Designing a minibinder against a RelE/ParE family toxin

The target, a type II toxin-antitoxin RelE/ParE family toxin from Candidatus Thiosymbion oneisti: MKNVCFEPLAEHELAGAVGYYDDKGPGLGDGLLTEVSTALHQLSGAPFSCPVVYGELRRKPLFRFPYSLIYRIVNHEVQIVAVMHRRRGPVYVAERLRGVDSDG

The starting binder, 88 residues long: MSKKRTSEEAVVRVLILLIIKNAGKYSKKKKKEKLKKLYELAGSPEEVEKVIKELIKELKKAQKEDPENKNIKGALKVLKNLLKQVQQ

Structure prediction before any mutation:
């Protein structure tokens, strides 16, 4: 099992998504958190299972919710760099993730 | 530099921030359900306590910069009450 951690901007994005769904209906915010927790555990056990989508960054889509975890693998650690809505176009994705590459 | 949190810490922090945002709207039953969820996600009361204390420290720093901000004062009250529940 590899360690999994969140970068600050990814944590902020998760908070926004959870807040949005908590306002939409009973248990939806909690459900999103549970699914994210499950996805993080899956990444810990199988970090290379998801395809590369930008540079070295990989995408783990959620099932019930229209979000993906964007992550990289560095020094045997899984780093969640973004929590991104699936309908974001390639220009937005490139711009968002360019800053991640420059700071490492 | 990378500002890293373990995945468990990050998920717990997000739920606590949600509780702070919605404390005025939540029923007593809903607050208890959210606390149970915190323990589930964190895996231990000690991890929940650690995250709460870090948030209190952050908000106290923010309060010094904006002492008239009633949202910060309210958030600290919610966190202190939650901390007492976790420490029981």
């Amino acid at each position: 099992m590899k360690n999994v951690c969140f970068e600050p901007l990814a944590e902020h994005e998760l908070a926004g998504a959870v807040g949005y769904y908590d306002d939409k209906g009973p248990g939806l915010g909690d459900g999103l958190l549970t699914e994210v927790s499950t996805a993080l555990h899956q990444l810990s056990g199988a970090p290379f299972s998801c395809p590369v989508v930008y540079g070295e960054l990989r995408r783990k889509p959620l099932f019930r919710f229209p979000y993906s975890l964007i992550y990289r693998i560095v020094n045997h650690e899984v780093q969640i760099v973004a929590v991104m809505h699936r309908r974001r176009g390639p220009v937005y994705v490139a711009e968002r993730l360019r800053g991640v590459d420059s700071d490492g | 530099m990378s500002k890293k949190r373990t995945s468990e810490e990050a998920v717990v922090r997000v739920l606590i921030l949600l509780i702070i945002k919605n404390a005025g709207k939540y029923s007593k039953k809903k607050k208890k359900e959210k606390l149970k969820k915190l323990y589930e996600l964190a895996g231990s009361p000690e991890e929940v306590e650690k995250v709460i204390k870090e948030l209190i420290k952050e908000l106290k720093k923010a309060q010094k910069e904006d002492p008239e901000n009633k949202n910060i004062k309210g958030a600290l009250k919610v966190l202190k009450n939650l901390l007492k529940q976790v420490q029981q």

The site is a helical face with a strand beside it. The binder's first helix lies against target F6, L14, A15, V18, L33 and L40, its N-terminal loop follows the strand around V4 to F6, and its second helix reaches target D22 and D30. All structures and effects on binding here are computed estimates, not measurements. Each candidate makes changes to the working design, the best binder so far.

1. K4Q and V11F. Binder K4 packs on target C5 and forms a salt bridge with E77, while V11 only grazes target L33 and L40. The variant is predicted to associate far less readily than the working design. Q4 hydrogen-bonds to target Q79, and F11 reaches target F6, L14, L33, V36, S37 and L40. Binder S7 and L41 lose packing, however, so the ring may be propping the surfaces apart.

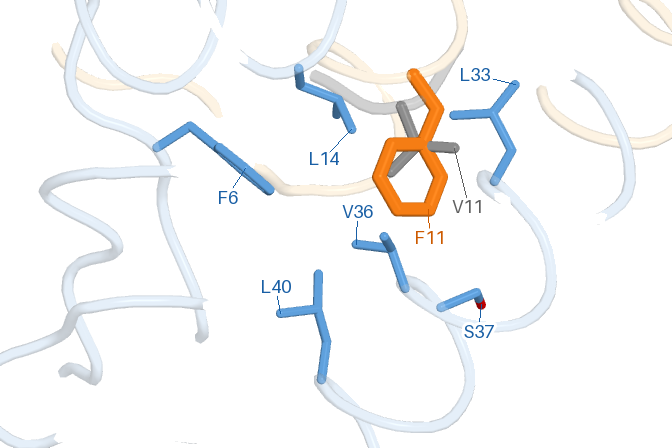
V11F beside target F6, L14, L33, V36, S37 and L40, with the old side chain gray, the new one orange and target residues blue. Dashes in these pictures mark polar contacts in a single prediction; the description keeps to bonds found in a majority of the models.

2. R5Y and L38Y. Binder R5 pairs backbones with target F6 and forms a salt bridge with E11; L38 has no steady partner. Predicted binding drops sharply. Y5 pairs with target N3 and V4 instead, and the bridge is gone. Y38 makes no steady target contact, so any harm from it would be indirect.

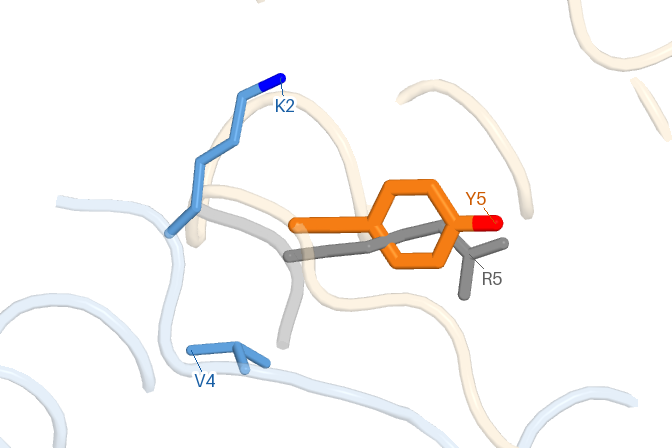
R5Y near target K2 and V4, with the old binder laid onto the new pose.

3. V14T and N22D. Binder V14 sits against target L14, A15, V18 and L33, and N22 brushes target D22. The modelled complex appears about as stable as before. Threonine, shaped much like valine, keeps those contacts. The new aspartate faces the like charge of target D22, which loses its bridge to binder K34, though a bridge from binder K21 to target D23 may compensate.

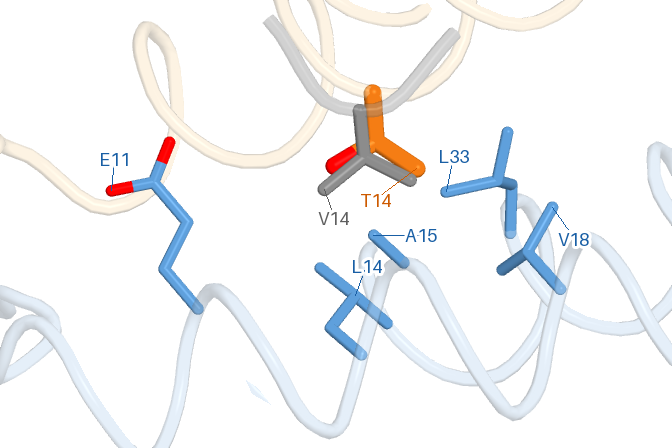
V14T among target E11, L14, A15, V18 and L33.

4. K37N and L41M. Binder K37 packs on target D30 and hydrogen-bonds to T34, while L41 rests on target L33. Computed binding holds steady. N37 has no lasting contact and M41 only skims the target. The old contacts seem dispensable, or are offset by new ones from binder K21 to target G19 and D22.

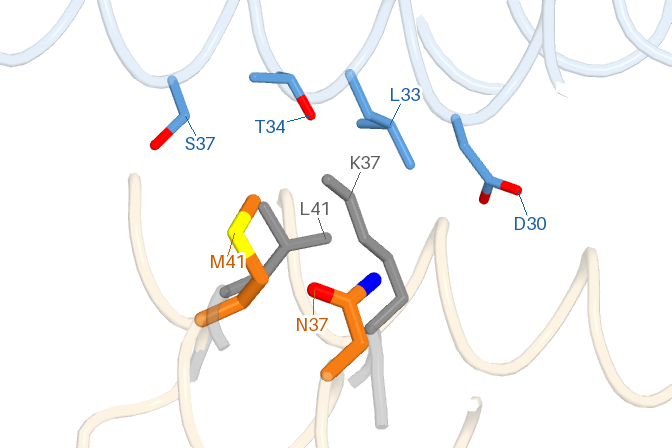
K37N and L41M opposite target D30, L33, T34 and S37.

5. R5Y and L18Q. Binder R5 engages target F6 and E11, and L18 lies against target D22. The predicted grip neither tightens nor loosens appreciably. The pose shifts, Y5 again pairs with target N3 and V4, and Q18 packs on target A15 and V18 while hydrogen-bonding to D22. Either L38Y caused the trouble in candidate 2, or glutamine makes up for a cost of R5Y.

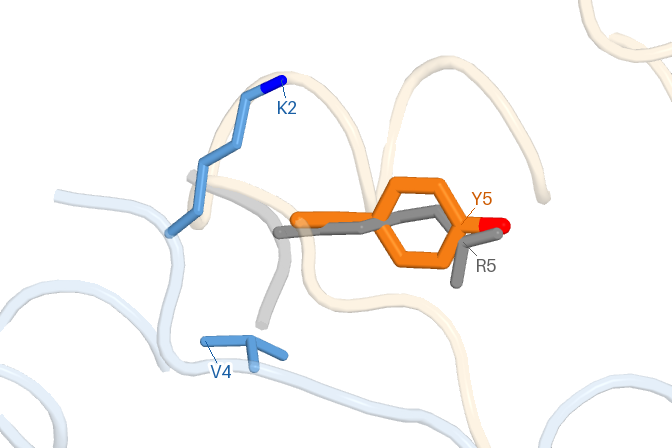
R5Y beside target K2 and V4, with the old binder superposed on the new pose.

6. K21Y and L41S. Binder K21 lightly touches target D23, and L41 packs on target L33. In simulation the variant binds far less favorably. No reliable pose emerges, so the cause is uncertain. Tyrosine removes a positive charge near an acidic patch, and serine, unlike the earlier methionine, gives up a hydrophobic side chain.

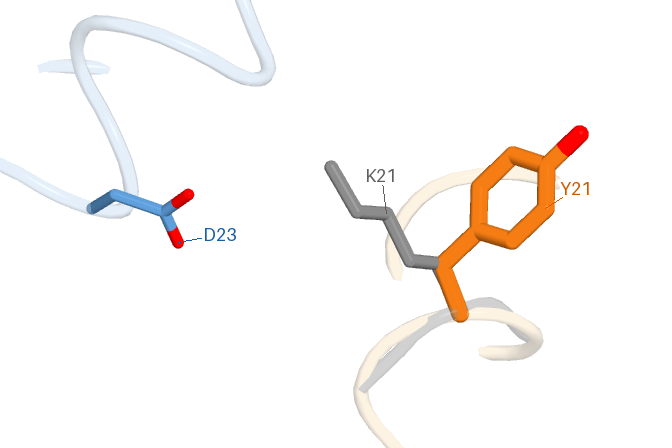
K21Y near target D23, with the variant laid onto the earlier design's pose.

7. L15I and K37R. Binder L15 packs on target L33, and K37 meets target D30 and T34. The variant is expected to associate much less readily. I15 still touches target L33 and R37 still bonds to T34, although packing on D30 goes, as does binder L41's contact with L33. These modest differences hardly explain the drop; isoleucine's branching may sit poorly in the helix.

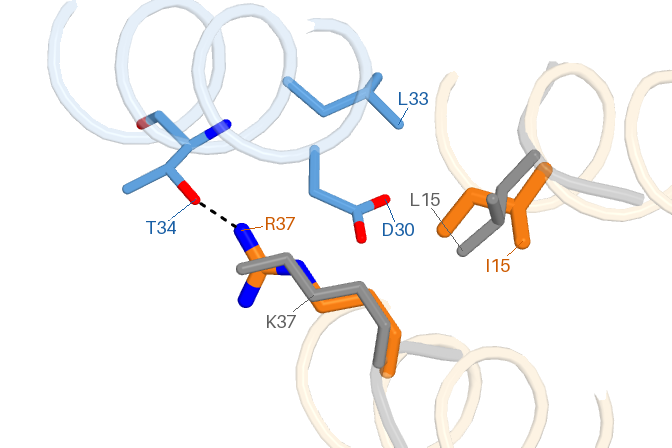
K37R and L15I facing target D30, L33 and T34.

8. V14K and L18H. Binder V14 occupies the hydrophobic patch around target L14 and L33, with L18 alongside on target D22. Modelled binding falls steeply, and the binder has no dependable placement. Burying a long, charged lysine is the likeliest problem, though histidine may contribute.

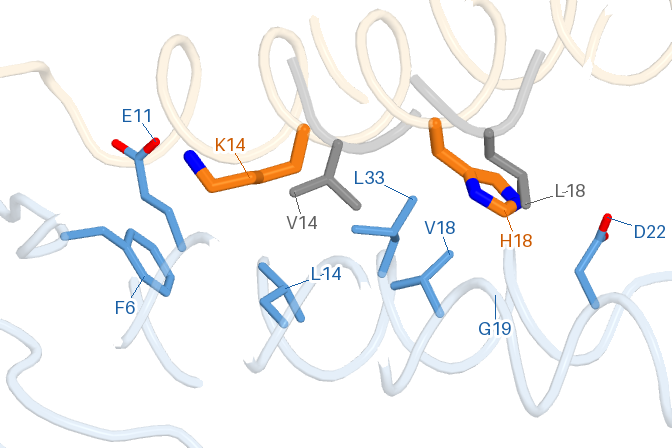
V14K and L18H with target F6, E11, L14, V18, G19, D22 and L33.

9. V14Y and L41I. Binder V14 contacts target L14, A15, V18 and L33, and L41 also touches L33. The computed complex appears far less stable, again without a trustworthy pose. With threonine tolerated at position 14, and neither the lysine nor the tyrosine variant holding up, space there looks tight. L41I cannot be cleared, though.

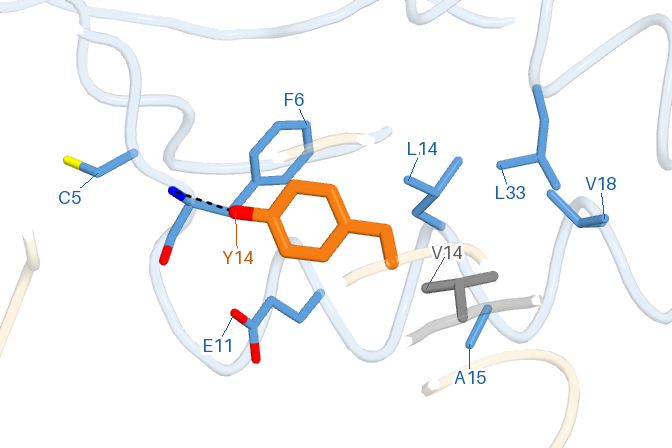
V14Y amid target C5, F6, E11, L14, A15, V18 and L33.

10. K4P and L18N. Binder K4 contacts target C5 and E77, and L18 contacts target D22. Predicted binding is essentially unchanged. P4 packs on target E77 and N18 on target V18. The salt bridge from position 4 thus looks nonessential here, which points suspicion toward V11F in candidate 1.

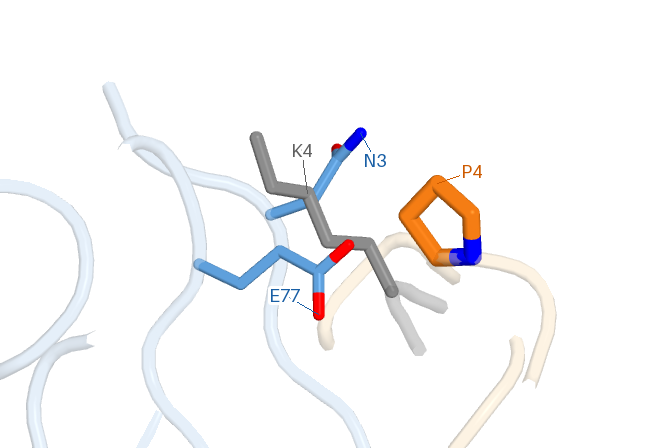
K4P near target N3 and E77, with the old binder laid onto the new pose.

11. K4R and K37F. Binder K4 lies on target C5 and bridges to E77, while K37 touches target D30 and T34. The modelled grip tightens, and this becomes the working design. R4 spreads over target C5, F6, E7 and Q79 and bridges to E7, despite the nearby positive charge of target R72. F37 packs on target D30. Arginine's reach and the ring's broad surface could both help, and their shares cannot be separated.

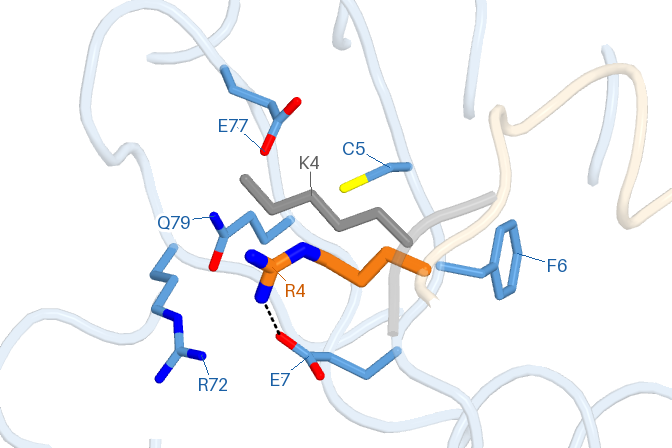
K4R with target C5, F6, E7, R72, E77 and Q79.

12. S2R and V11A. Binder S2 grazes target P8, and V11 lightly touches target L14, L33, V36 and L40. The simulated variant binds much less favorably. The pose moves: R2 finds no steady partner, A11 packs on target S37, and binder R4 loses target C5 and E7. Valine may be a useful spacer, with alanine too small and phenylalanine too large, although neither is tested alone.

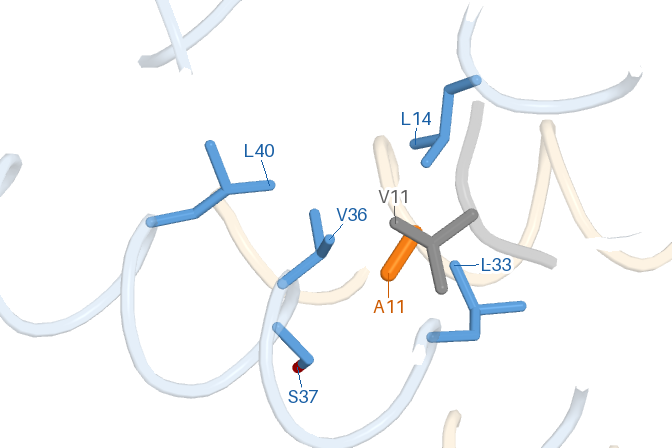
V11A opposite target L14, L33, V36, S37 and L40.

13. L18V and K34E. Binder L18 packs on target D22, and K34 forms a salt bridge with target D30. Association is predicted to be far poorer, with no convincing pose. Glutamate probably turns attraction to the target's aspartates into repulsion, though the shorter valine may also matter.

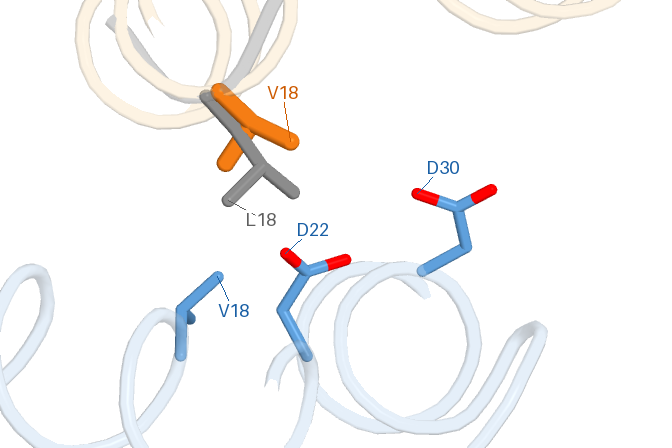
L18V near target V18, D22 and D30, with the variant laid onto the earlier design's pose.

14. S2G and S7N. Binder S2 just reaches target P8; S7 pairs backbones with target V4 and packs on V4, F6 and L40. Computed binding rises, and both changes join K4R and K37F in the working design. In a shifted pose, N7 packs on target L40 and H41 and hydrogen-bonds to H41 and S44. Binder R4 now bridges to target E77, and R5 pairs with target N3 and V4. The amide plausibly anchors this arrangement, while glycine, scarcely in contact, may let the loop adjust.

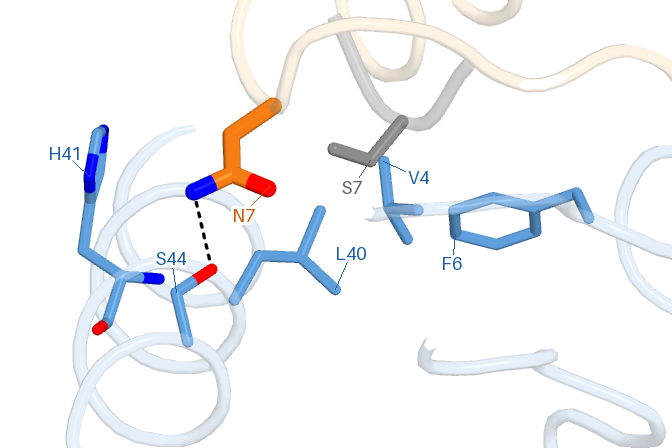
S7N among target V4, F6, L40, H41 and S44.

15. R5H and L18N. Binder R5 pairs with the backbone of target N3 and V4, and L18 now rests on target V18. The predicted complex appears much less stable. The pose shifts, with H5 bonding to target F6 and E11, and N18 to target D22. Binder N7 loses target H41, so the new bonds may come at the expense of a better loop alignment.

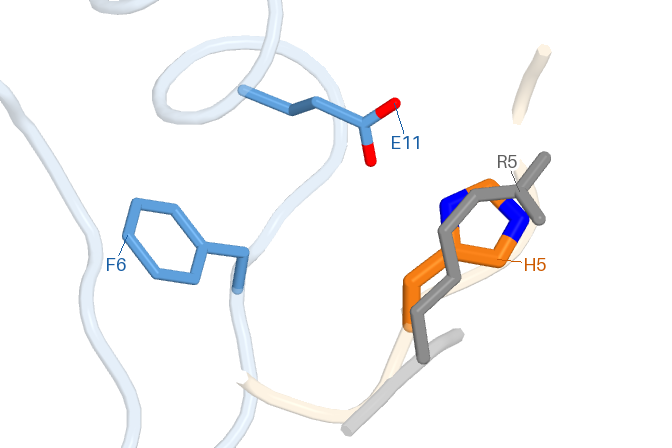
R5H near target F6 and E11, with the old binder laid onto the new pose.

16. T6M and L18N. Binder T6 packs on target K2, and L18 on target V18. Modelled binding worsens greatly. M6 has no steady contact and N18 hardly reaches the target, while the R4 bridge to target E77 and the R5 pairing with target V4 disappear. L18N, tolerated in candidate 10, may suit this working design less well, but its companion changes cloud that reading.

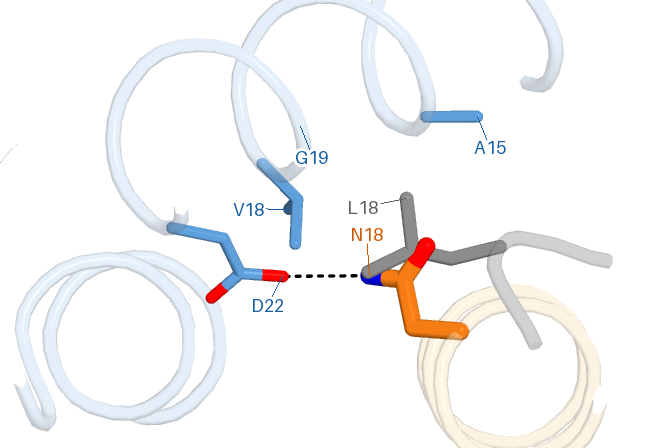
L18N facing target A15, V18, G19 and D22.

17. T6M and N7S. Binder T6 touches target K2, and N7 engages target L40, H41 and S44. The predicted grip loosens. The pose shifts as M6 packs on target N3, S7 returns to target V4, F6 and L40, and binder R4 returns to target C5 and E7. This reversion supports N7 as an anchor, though T6M may share the blame.

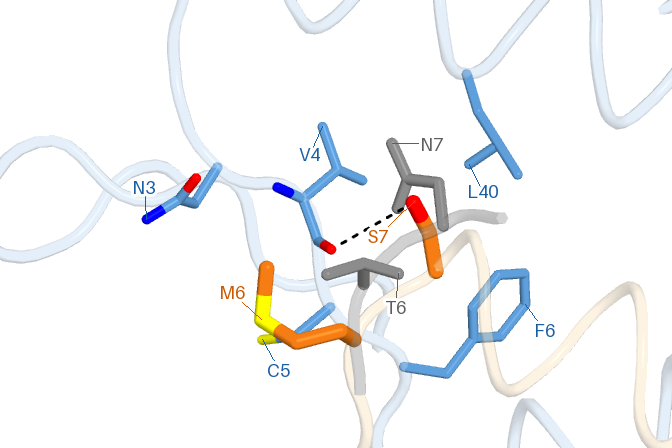
N7S and T6M with target N3, V4, C5, F6 and L40, the old binder laid onto the new pose.

The best design is candidate 14, carrying S2G, K4R, S7N and K37F. It is predicted to bind far better than the starting binder, with a confidently modelled interface: MGKRRTNEEAVVRVLILLIIKNAGKYSKKKKKEKLKFLYELAGSPEEVEKVIKELIKELKKAQKEDPENKNIKGALKVLKNLLKQVQQ

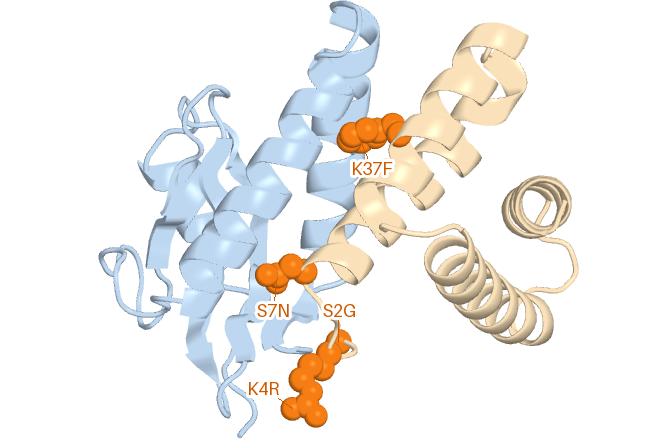
The final complex, with the target pale blue, the binder pale orange and side chains that differ from the start as orange spheres.

Since the changes come in pairs, preferences at single positions remain inferences. At the center, the predictions favor compact binder side chains: valine at 11, valine or the similarly shaped threonine at 14 against target L14, A15 and L33, and leucine at 15 on target L33. Leucine at 18 covers target V18, and polar replacements are tolerated only in the starting design.

Along the target's strand, they favor glycine at binder position 2, arginine at 4 near target E77, backbone pairing from 5, threonine at 6 against target K2, and asparagine at 7 bonding to target H41 and S44. The acidic rim appears to suit positive partners, with binder R13 on target E11 and binder K30 and K34 toward target D22 and D30. Phenylalanine at 37 covers target D30 and L33.

The predictions argue against bulk at binder position 11 or 14, shrinking 11 to alanine, a buried charge at 14 and an acid at 34. Extra contacts at one residue are no guarantee of better predicted binding, particularly when neighboring residues lose theirs.